The starting design is a 65-residue minibinder that lays its first helix and the following loop against its target, a 2'-5' RNA ligase family protein from unclassified Candidatus Gracilibacteria.

Target sequence: MNFTSHFVGISLKVELFENIFEKIKNIFGKNLQKIIELQSMDSLHITLYYLPKKLKNSDFQKIEKIISEIDIDFGKINVKELNYFGKNIAYLSFENTEQLDKINNIFKNNFPKYNEIIDNSYNNFIAHTTIFKIKNYKKFLEHKAKVEKIFSEEISKLTKENIFGNIHIYAVSSNTSPEFQKIIK

Starting binder: LLGYTPEELEKHFWDIKFASLENGWKPAEFFNPEDPDDRLLLELFKQFMMRHFPDFEEEMLYNGL

This is the structural model for those sequences.
Amino acid sequence: MNFTSHFVGISLKVELFENIFEKIKNIFGKNLQKIIELQSMDSLHITLYYLPKKLKNSDFQKIEKIISEIDIDFGKINVKELNYFGKNIAYLSFENTEQLDKINNIFKNNFPKYNEIIDNSYNNFIAHTTIFKIKNYKKFLEHKAKVEKIFSEEISKLTKENIFGNIHIYAVSSNTSPEFQKIIK
Amino acid sequence: LLGYTPEELEKHFWDIKFASLENGWKPAEFFNPEDPDDRLLLELFKQFMMRHFPDFEEEMLYNGL
Repeated sequence: MNFTSHFVGISLKVELFENIFEKIKNIFGKNLQKIIELQSMDSLHITLYYLPKKLKNSDFQKIEKIISEIDIDFGKINVKELNYFGKNIAYLSFENTEQLDKINNIFKNNFPKYNEIIDNSYNNFIAHTTIFKIKNYKKFLEHKAKVEKIFSEEISKLTKENIFGNIHIYAVSSNTSPEFQKIIK
Repeated sequence: LLGYTPEELEKHFWDIKFASLENGWKPAEFFNPEDPDDRLLLELFKQFMMRHFPDFEEEMLYNGL
């Protein structure tokens, strides 16, 4: 399998998002794929640090060692709201992300050769989880309020639970739809 | 241009590039072909990718990066 990218990320607990995804699907019905594309629930994550397309085994082993040494308390990190990058990307933002910022800095300090990958668009690390892309913005606007109501109602439930899984090395294949994204531990 | 400053447009294109890479998405799917503004944005995104990535080929917009 040929990979188009690698990154270090934190998985989210899939079971906590099943109801949200079903409600979104019901809003759009038959028109779902014409208007938006949902991220695969198994691929929900926060990107912590971008890696090159081809990753040397020695760097892979160093990243795994760094991950094994991270002792993180996710306890105060909460989902804030559904938000948007431009007209195309809907994501969840988070509050109290200082420990995630710290992890990003650990990788920046250990892999300065890869920092240029992100320098031009992400001068500051901003923790987020992409939920869907918007394929037709004008049609999405017809449903936007209903989608946002789902998240506002469900976010209050998410803040009562630990929604985070583990830190992983992710690999993405360019030959498949989003559901073929692989988690490499 | 198209409601963007040059800086905003470049940030927007970086957001699309990284979202495509992270999620296995095809960049052309962010642009509605029935909207002339989106057709121009896709052409500008192509130029952005060619400028920044020597291995970029136009078919990757439609087949995946």

Along the helix, binder W14, F18, A19 and L21 pack against the target, while binder H12, D15, E22 and N23 make hydrogen bonds. In the loop, binder W25, E29 and F30 gather around target K133. All structures and outcomes here come from computed predictions, not measurements. Substitutions are always in the binder, each made on the working design, the best one so far.

## Variant 1

The variant with F to K at position 18 and N to D at position 23 is predicted to bind far worse. Binder F18 lay against target Y50, I117 and Y122, and binder N23 hydrogen-bonded to target Q39. Now no reliable pose emerges. Burying either new charge could be costly, but their effects cannot be separated.

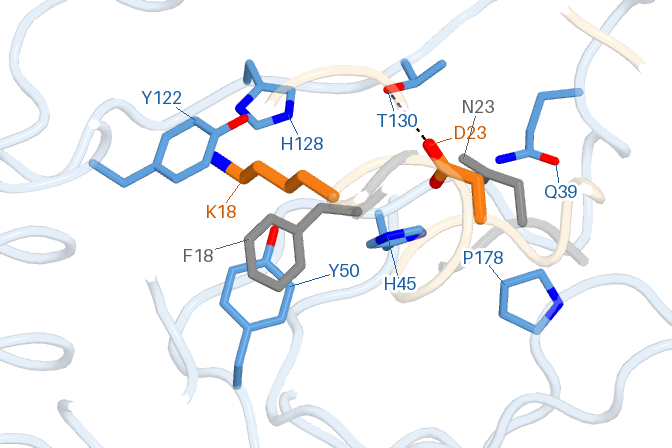
Binder F18 to K and N23 to D, old side chains gray and new orange, with target residues including Q39, Y50 and Y122 in blue. Each close-up shows one of several predicted models, with close polar atoms joined by dashes; the text counts only contacts that most of the models share.

## Variant 2

N to H at position 23, with L to N at position 65, makes modelled binding worse. Binder H23 keeps the bond to target Q39 and adds one to T130, but binder W25 loses its packing against target F132, and position 65 gives up its faint contacts. An extra hydrogen bond does not guarantee a gain.

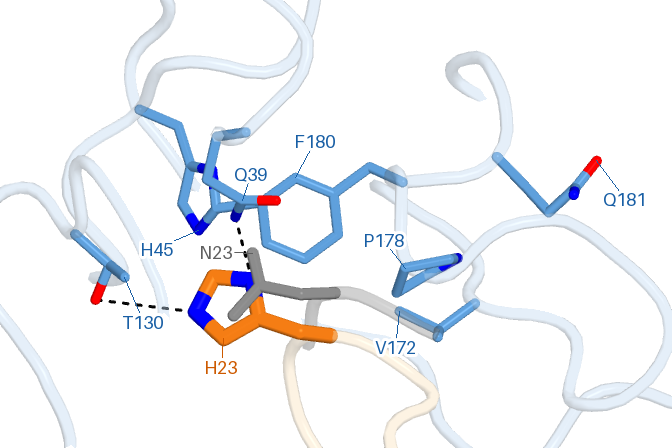
Binder N23 to H, with target Q39, H45 and T130.

## Variant 3

With W to V at position 14 and F to T at position 30, predicted binding gets far worse. Binder W14 rested on target N120 and S121, and binder F30 on target N88, I89 and K133. The binder can no longer be placed with confidence, plausibly because small side chains cannot cover what the rings did.

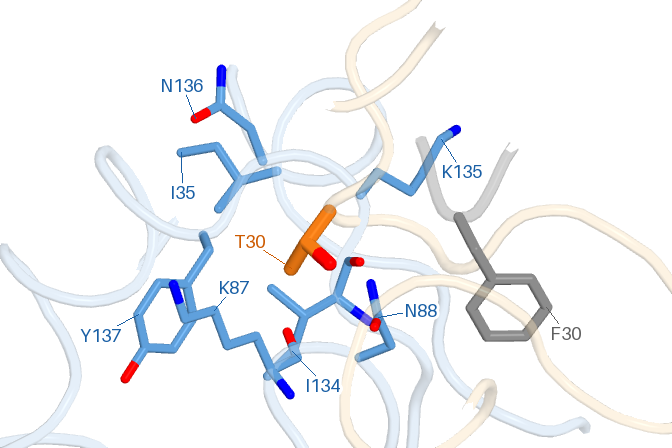
Binder F30 to T, laid onto the earlier pose, with target K87, N88 and I134.

## Variant 4

Consider E to H at position 22 and P to E at position 36. Together they help predicted binding, and this becomes the working design. Binder E22 hydrogen-bonded to target H45, T47 and Y50; the histidine instead bonds to target S5 and D119, still packing against Y50. Target D119 also gains a salt bridge from binder K17 and packing from binder F18, which leaves target Y50.

Removing a negative charge may let the acidic target residue approach. Position 36 makes no lasting contact in either form, though replacing its proline could matter indirectly.

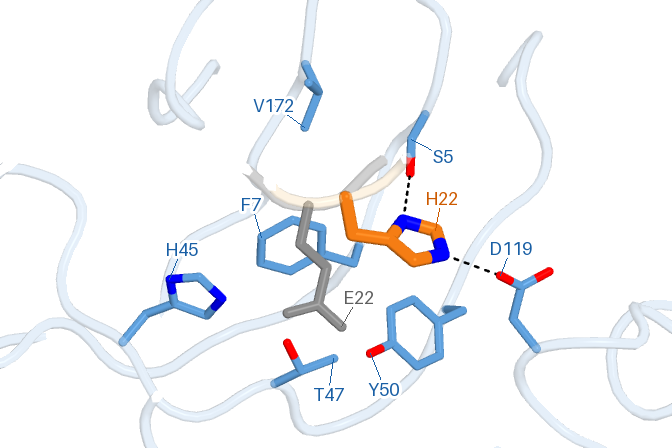
Binder E22 to H, with target S5, H45, Y50 and D119.

## Variant 5

Changing K to I at position 26 and L to T at position 65 seems to hurt computed binding. Position 26 grazes target K133 and N175 either way, while position 65 loses its light touch on target T4 and S174. Elsewhere, bonds to target Q181 appear, but the salt bridge from binder K17 to target D119 disappears. These shifts offer no clear cause.

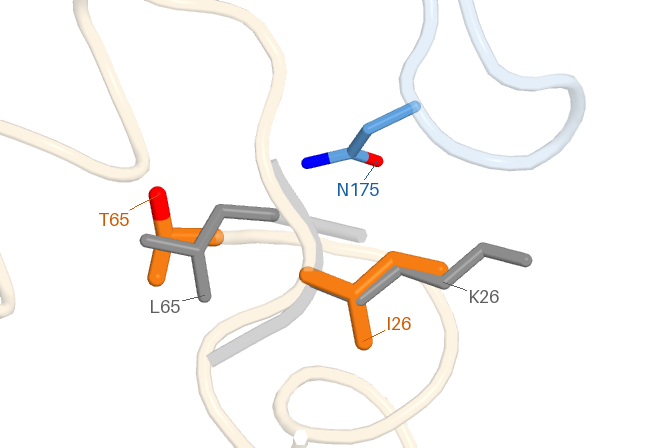
Binder K26 to I and L65 to T, with target N175.

## Variant 6

The variant with Y to D at position 4 and N to L at position 23 is expected to bind far worse. Binder Y4 only brushed target K87, whereas binder N23 made a hydrogen bond to target Q39 that a leucine side chain cannot. That loss may be why no dependable pose remains.

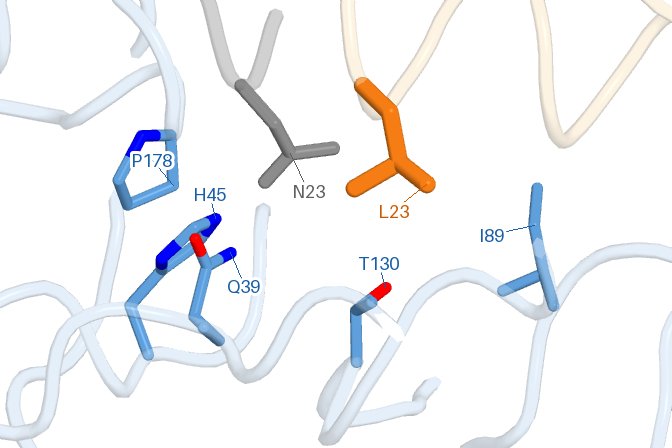
Binder N23 to L, with target Q39, H45 and T130.

## Variant 7

Y to P at position 4, with E to S at position 29, makes predicted binding worse. Binder E29 packed against target K133 and K135 and formed a salt bridge with the former; serine offers only a hydrogen bond to that lysine. Escaping the like charge of target E37 apparently does not compensate, though the proline, which loses the touch on target K87, may contribute.

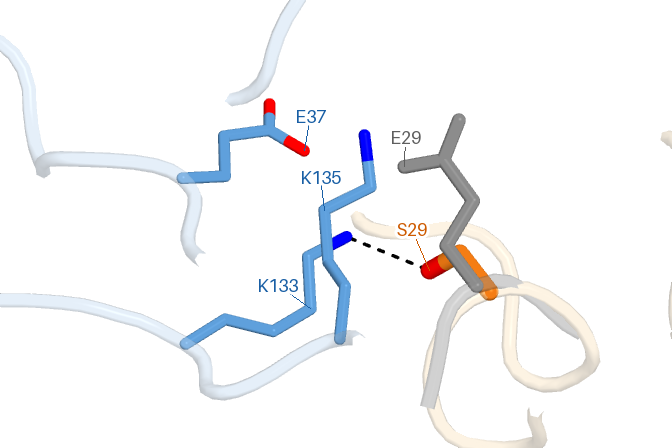
Binder E29 to S, with target E37, K133 and K135.

## Variant 8

With E to M at position 29 and F to M at position 30, modelled binding gets far worse, and the pose becomes uncertain. Methionine supplies neither the charge that paired with target K133 nor the flat ring that lay against target N88 and I89. Either loss could loosen the loop's hold.

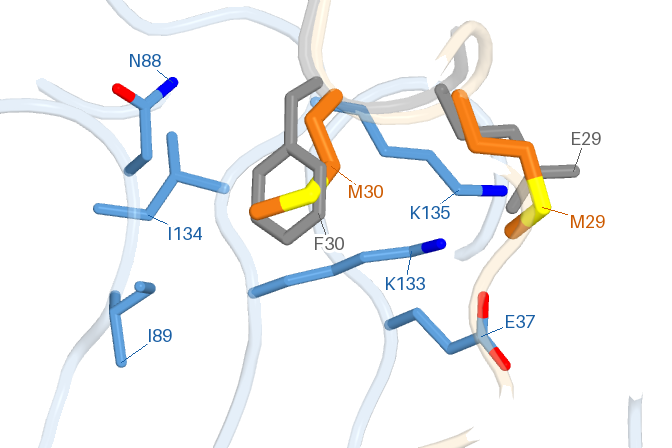
Binder E29 and F30 each to M, laid onto the earlier pose, with target N88, I89 and K133.

## Variant 9

Take H to I at position 22 and G to R at position 64. They badly hurt predicted binding, leaving no trustworthy pose. Isoleucine cannot reproduce the histidine's hydrogen bonds to target S5 and D119, a likely cost. Arginine also adds bulk and charge where glycine just skimmed target S174.

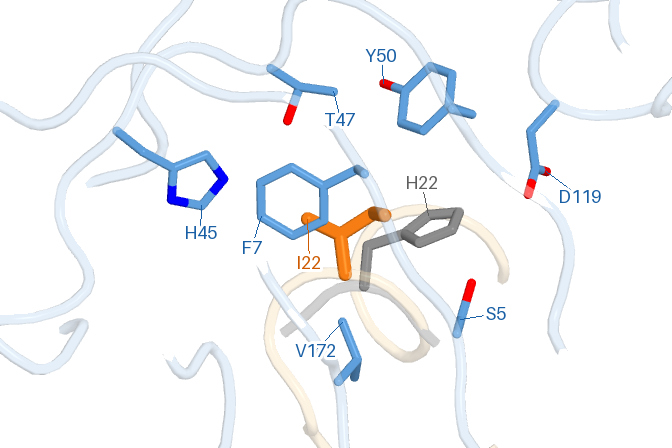
Binder H22 to I, with target S5, Y50 and D119.

## Variant 10

Changing F to L at position 18 and A to K at position 19 seems to hurt greatly, with no convincing complex predicted. Binder F18 packed against target I118, D119 and Y122, and binder A19 against target I89. Leucine may fill its space less well, and a long, charged lysine probably fits poorly against that isoleucine.

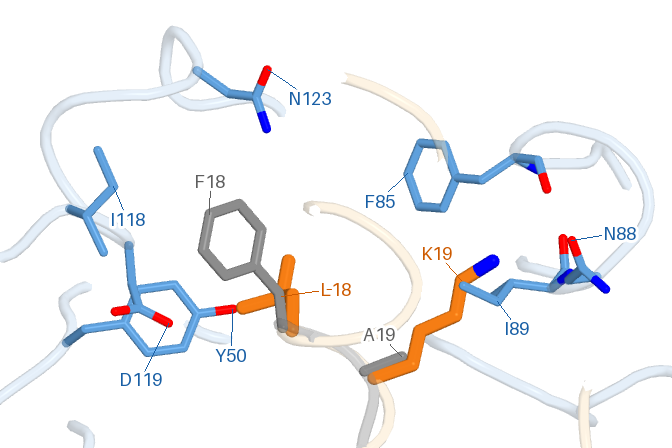
Binder F18 to L and A19 to K, laid onto the earlier pose, with target I89, I118 and D119.

## Variant 11

The variant with E to I at position 10 and E to P at position 29 is predicted to bind far worse, and its placement is unresolved. Binder E10 hardly reached target Y122. Proline at position 29 is the likelier culprit, since it cannot form the salt bridge with target K133 and restricts the loop's backbone.

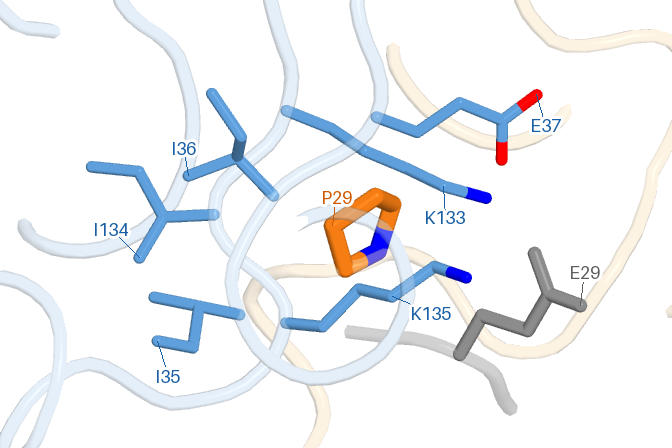
Binder E29 to P, laid onto the earlier pose, with target E37, K133 and K135.

## Variant 12

G to L at position 24, with L to Q at position 65, makes computed binding far worse, with no reliable pose. Both original residues made only glancing contacts, binder G24 with target V172, S173, N175 and T176. Glycine may permit a turn out of the helix, or a close approach, that leucine cannot.

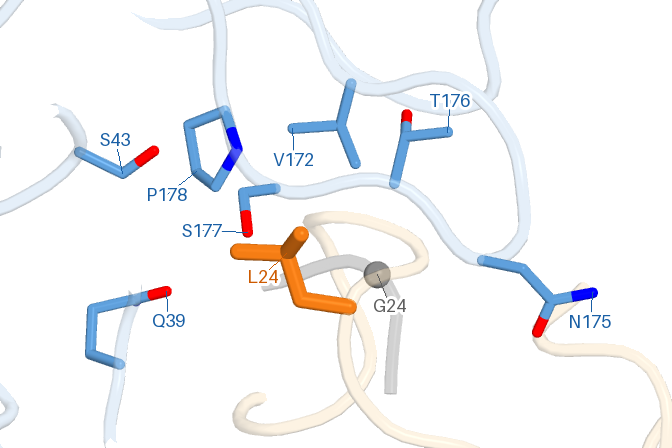
Binder G24 to L, laid onto the earlier pose, with target V172, N175 and T176.

## Variant 13

With D to H at position 15 and K to Y at position 17, predicted binding gets better, and both join the working design. Binder D15 had come to only brush target F85, I89 and N123; histidine packs against the F85 ring. Binder Y17 makes no steady contact, giving up the salt bridge to target D119, which is evidently dispensable here.

Binder L21 also gains a backbone hydrogen bond to target T4, and binder H22 packs against target S5. The helix may sit better, though neither substitution can claim sole credit.

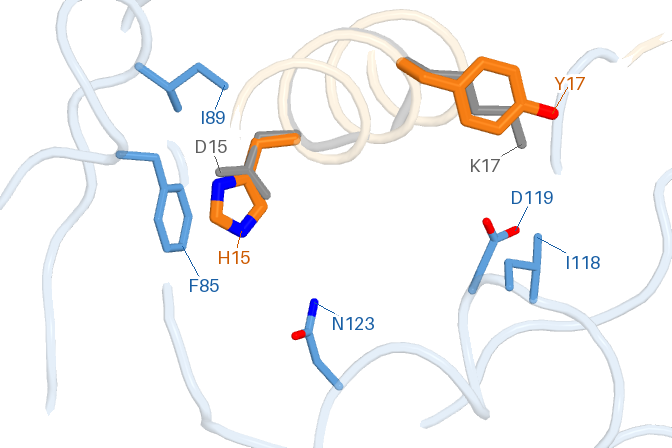
Binder D15 to H and K17 to Y, with target F85, I89 and D119.

## Variant 14

Consider E to I at position 29 and F to T at position 30. They sharply hurt modelled binding, and no credible pose is found. The charge facing target K133 and the ring against target N88 and I89 are again removed together, suggesting that the loop depends on at least one.

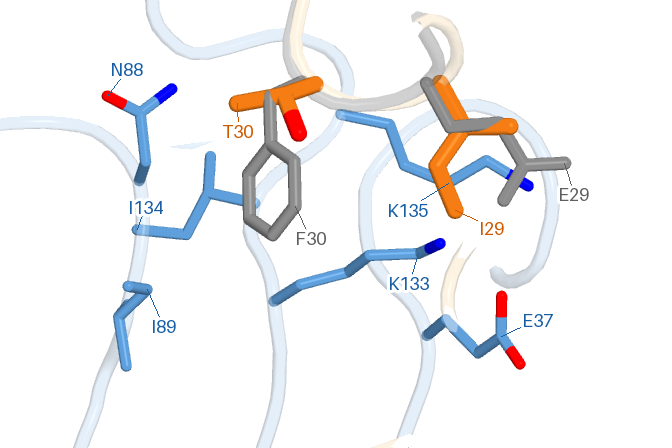
Binder E29 to I and F30 to T, laid onto the earlier pose, with target N88, I89 and K133.

## Variant 15

Changing H to N at position 12 seems to help predicted binding, and it is carried forward. As the only substitution, it owns the gain. Both residues hydrogen-bond to target N88, so the contacts do not explain the difference; perhaps the smaller amide fits more comfortably.

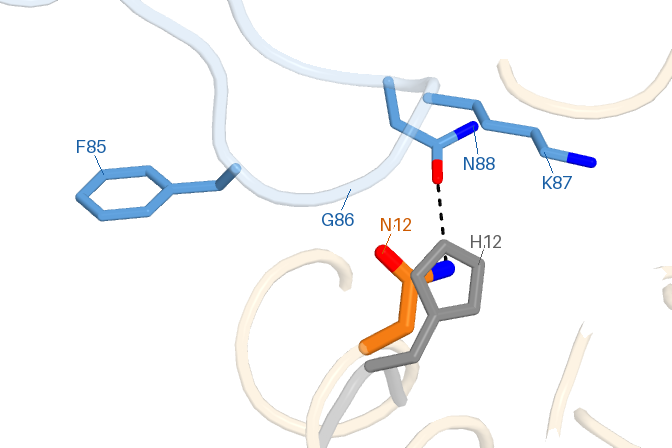
Binder H12 to N, with target F85, G86, K87 and N88.

## The resulting design

Variant 15 is the best overall, predicted to bind far better than the start and with a confidently modelled interface. It carries the new binder residues N12, H15, Y17, H22 and E36.

Final binder: LLGYTPEELEKNFWHIYFASLHNGWKPAEFFNPEDEDDRLLLELFKQFMMRHFPDFEEEMLYNGL

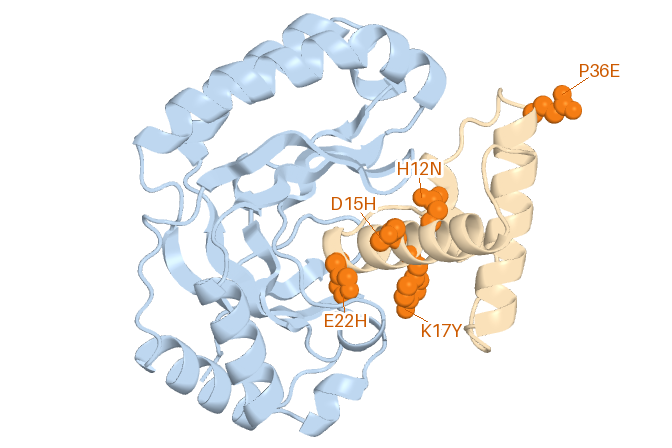
The whole final complex, target pale blue and binder pale orange, with side chains that differ from the start as orange spheres.

On the binder's first helix, the predictions favor asparagine at position 12 for target N88, a histidine ring at 15 against target F85, histidine at 22 between target S5 and D119, and asparagine at 23 for target Q39. They also favor keeping aromatics at positions 14 and 18 against target I118 and Y122, and a small residue at 19 against target I89. In the loop, they favor glycine at position 24, glutamate at 29 for target K133, and phenylalanine at 30. Binder L21 and W25 also make contact but are untested.

The changes to avoid appear to be shrinking the aromatics, putting charge at positions 18, 19 or 23, making 22 or 23 hydrophobic, enlarging 24, and removing the acid at 29. Only position 12 is tested alone, so the other preferences are inferences from paired substitutions.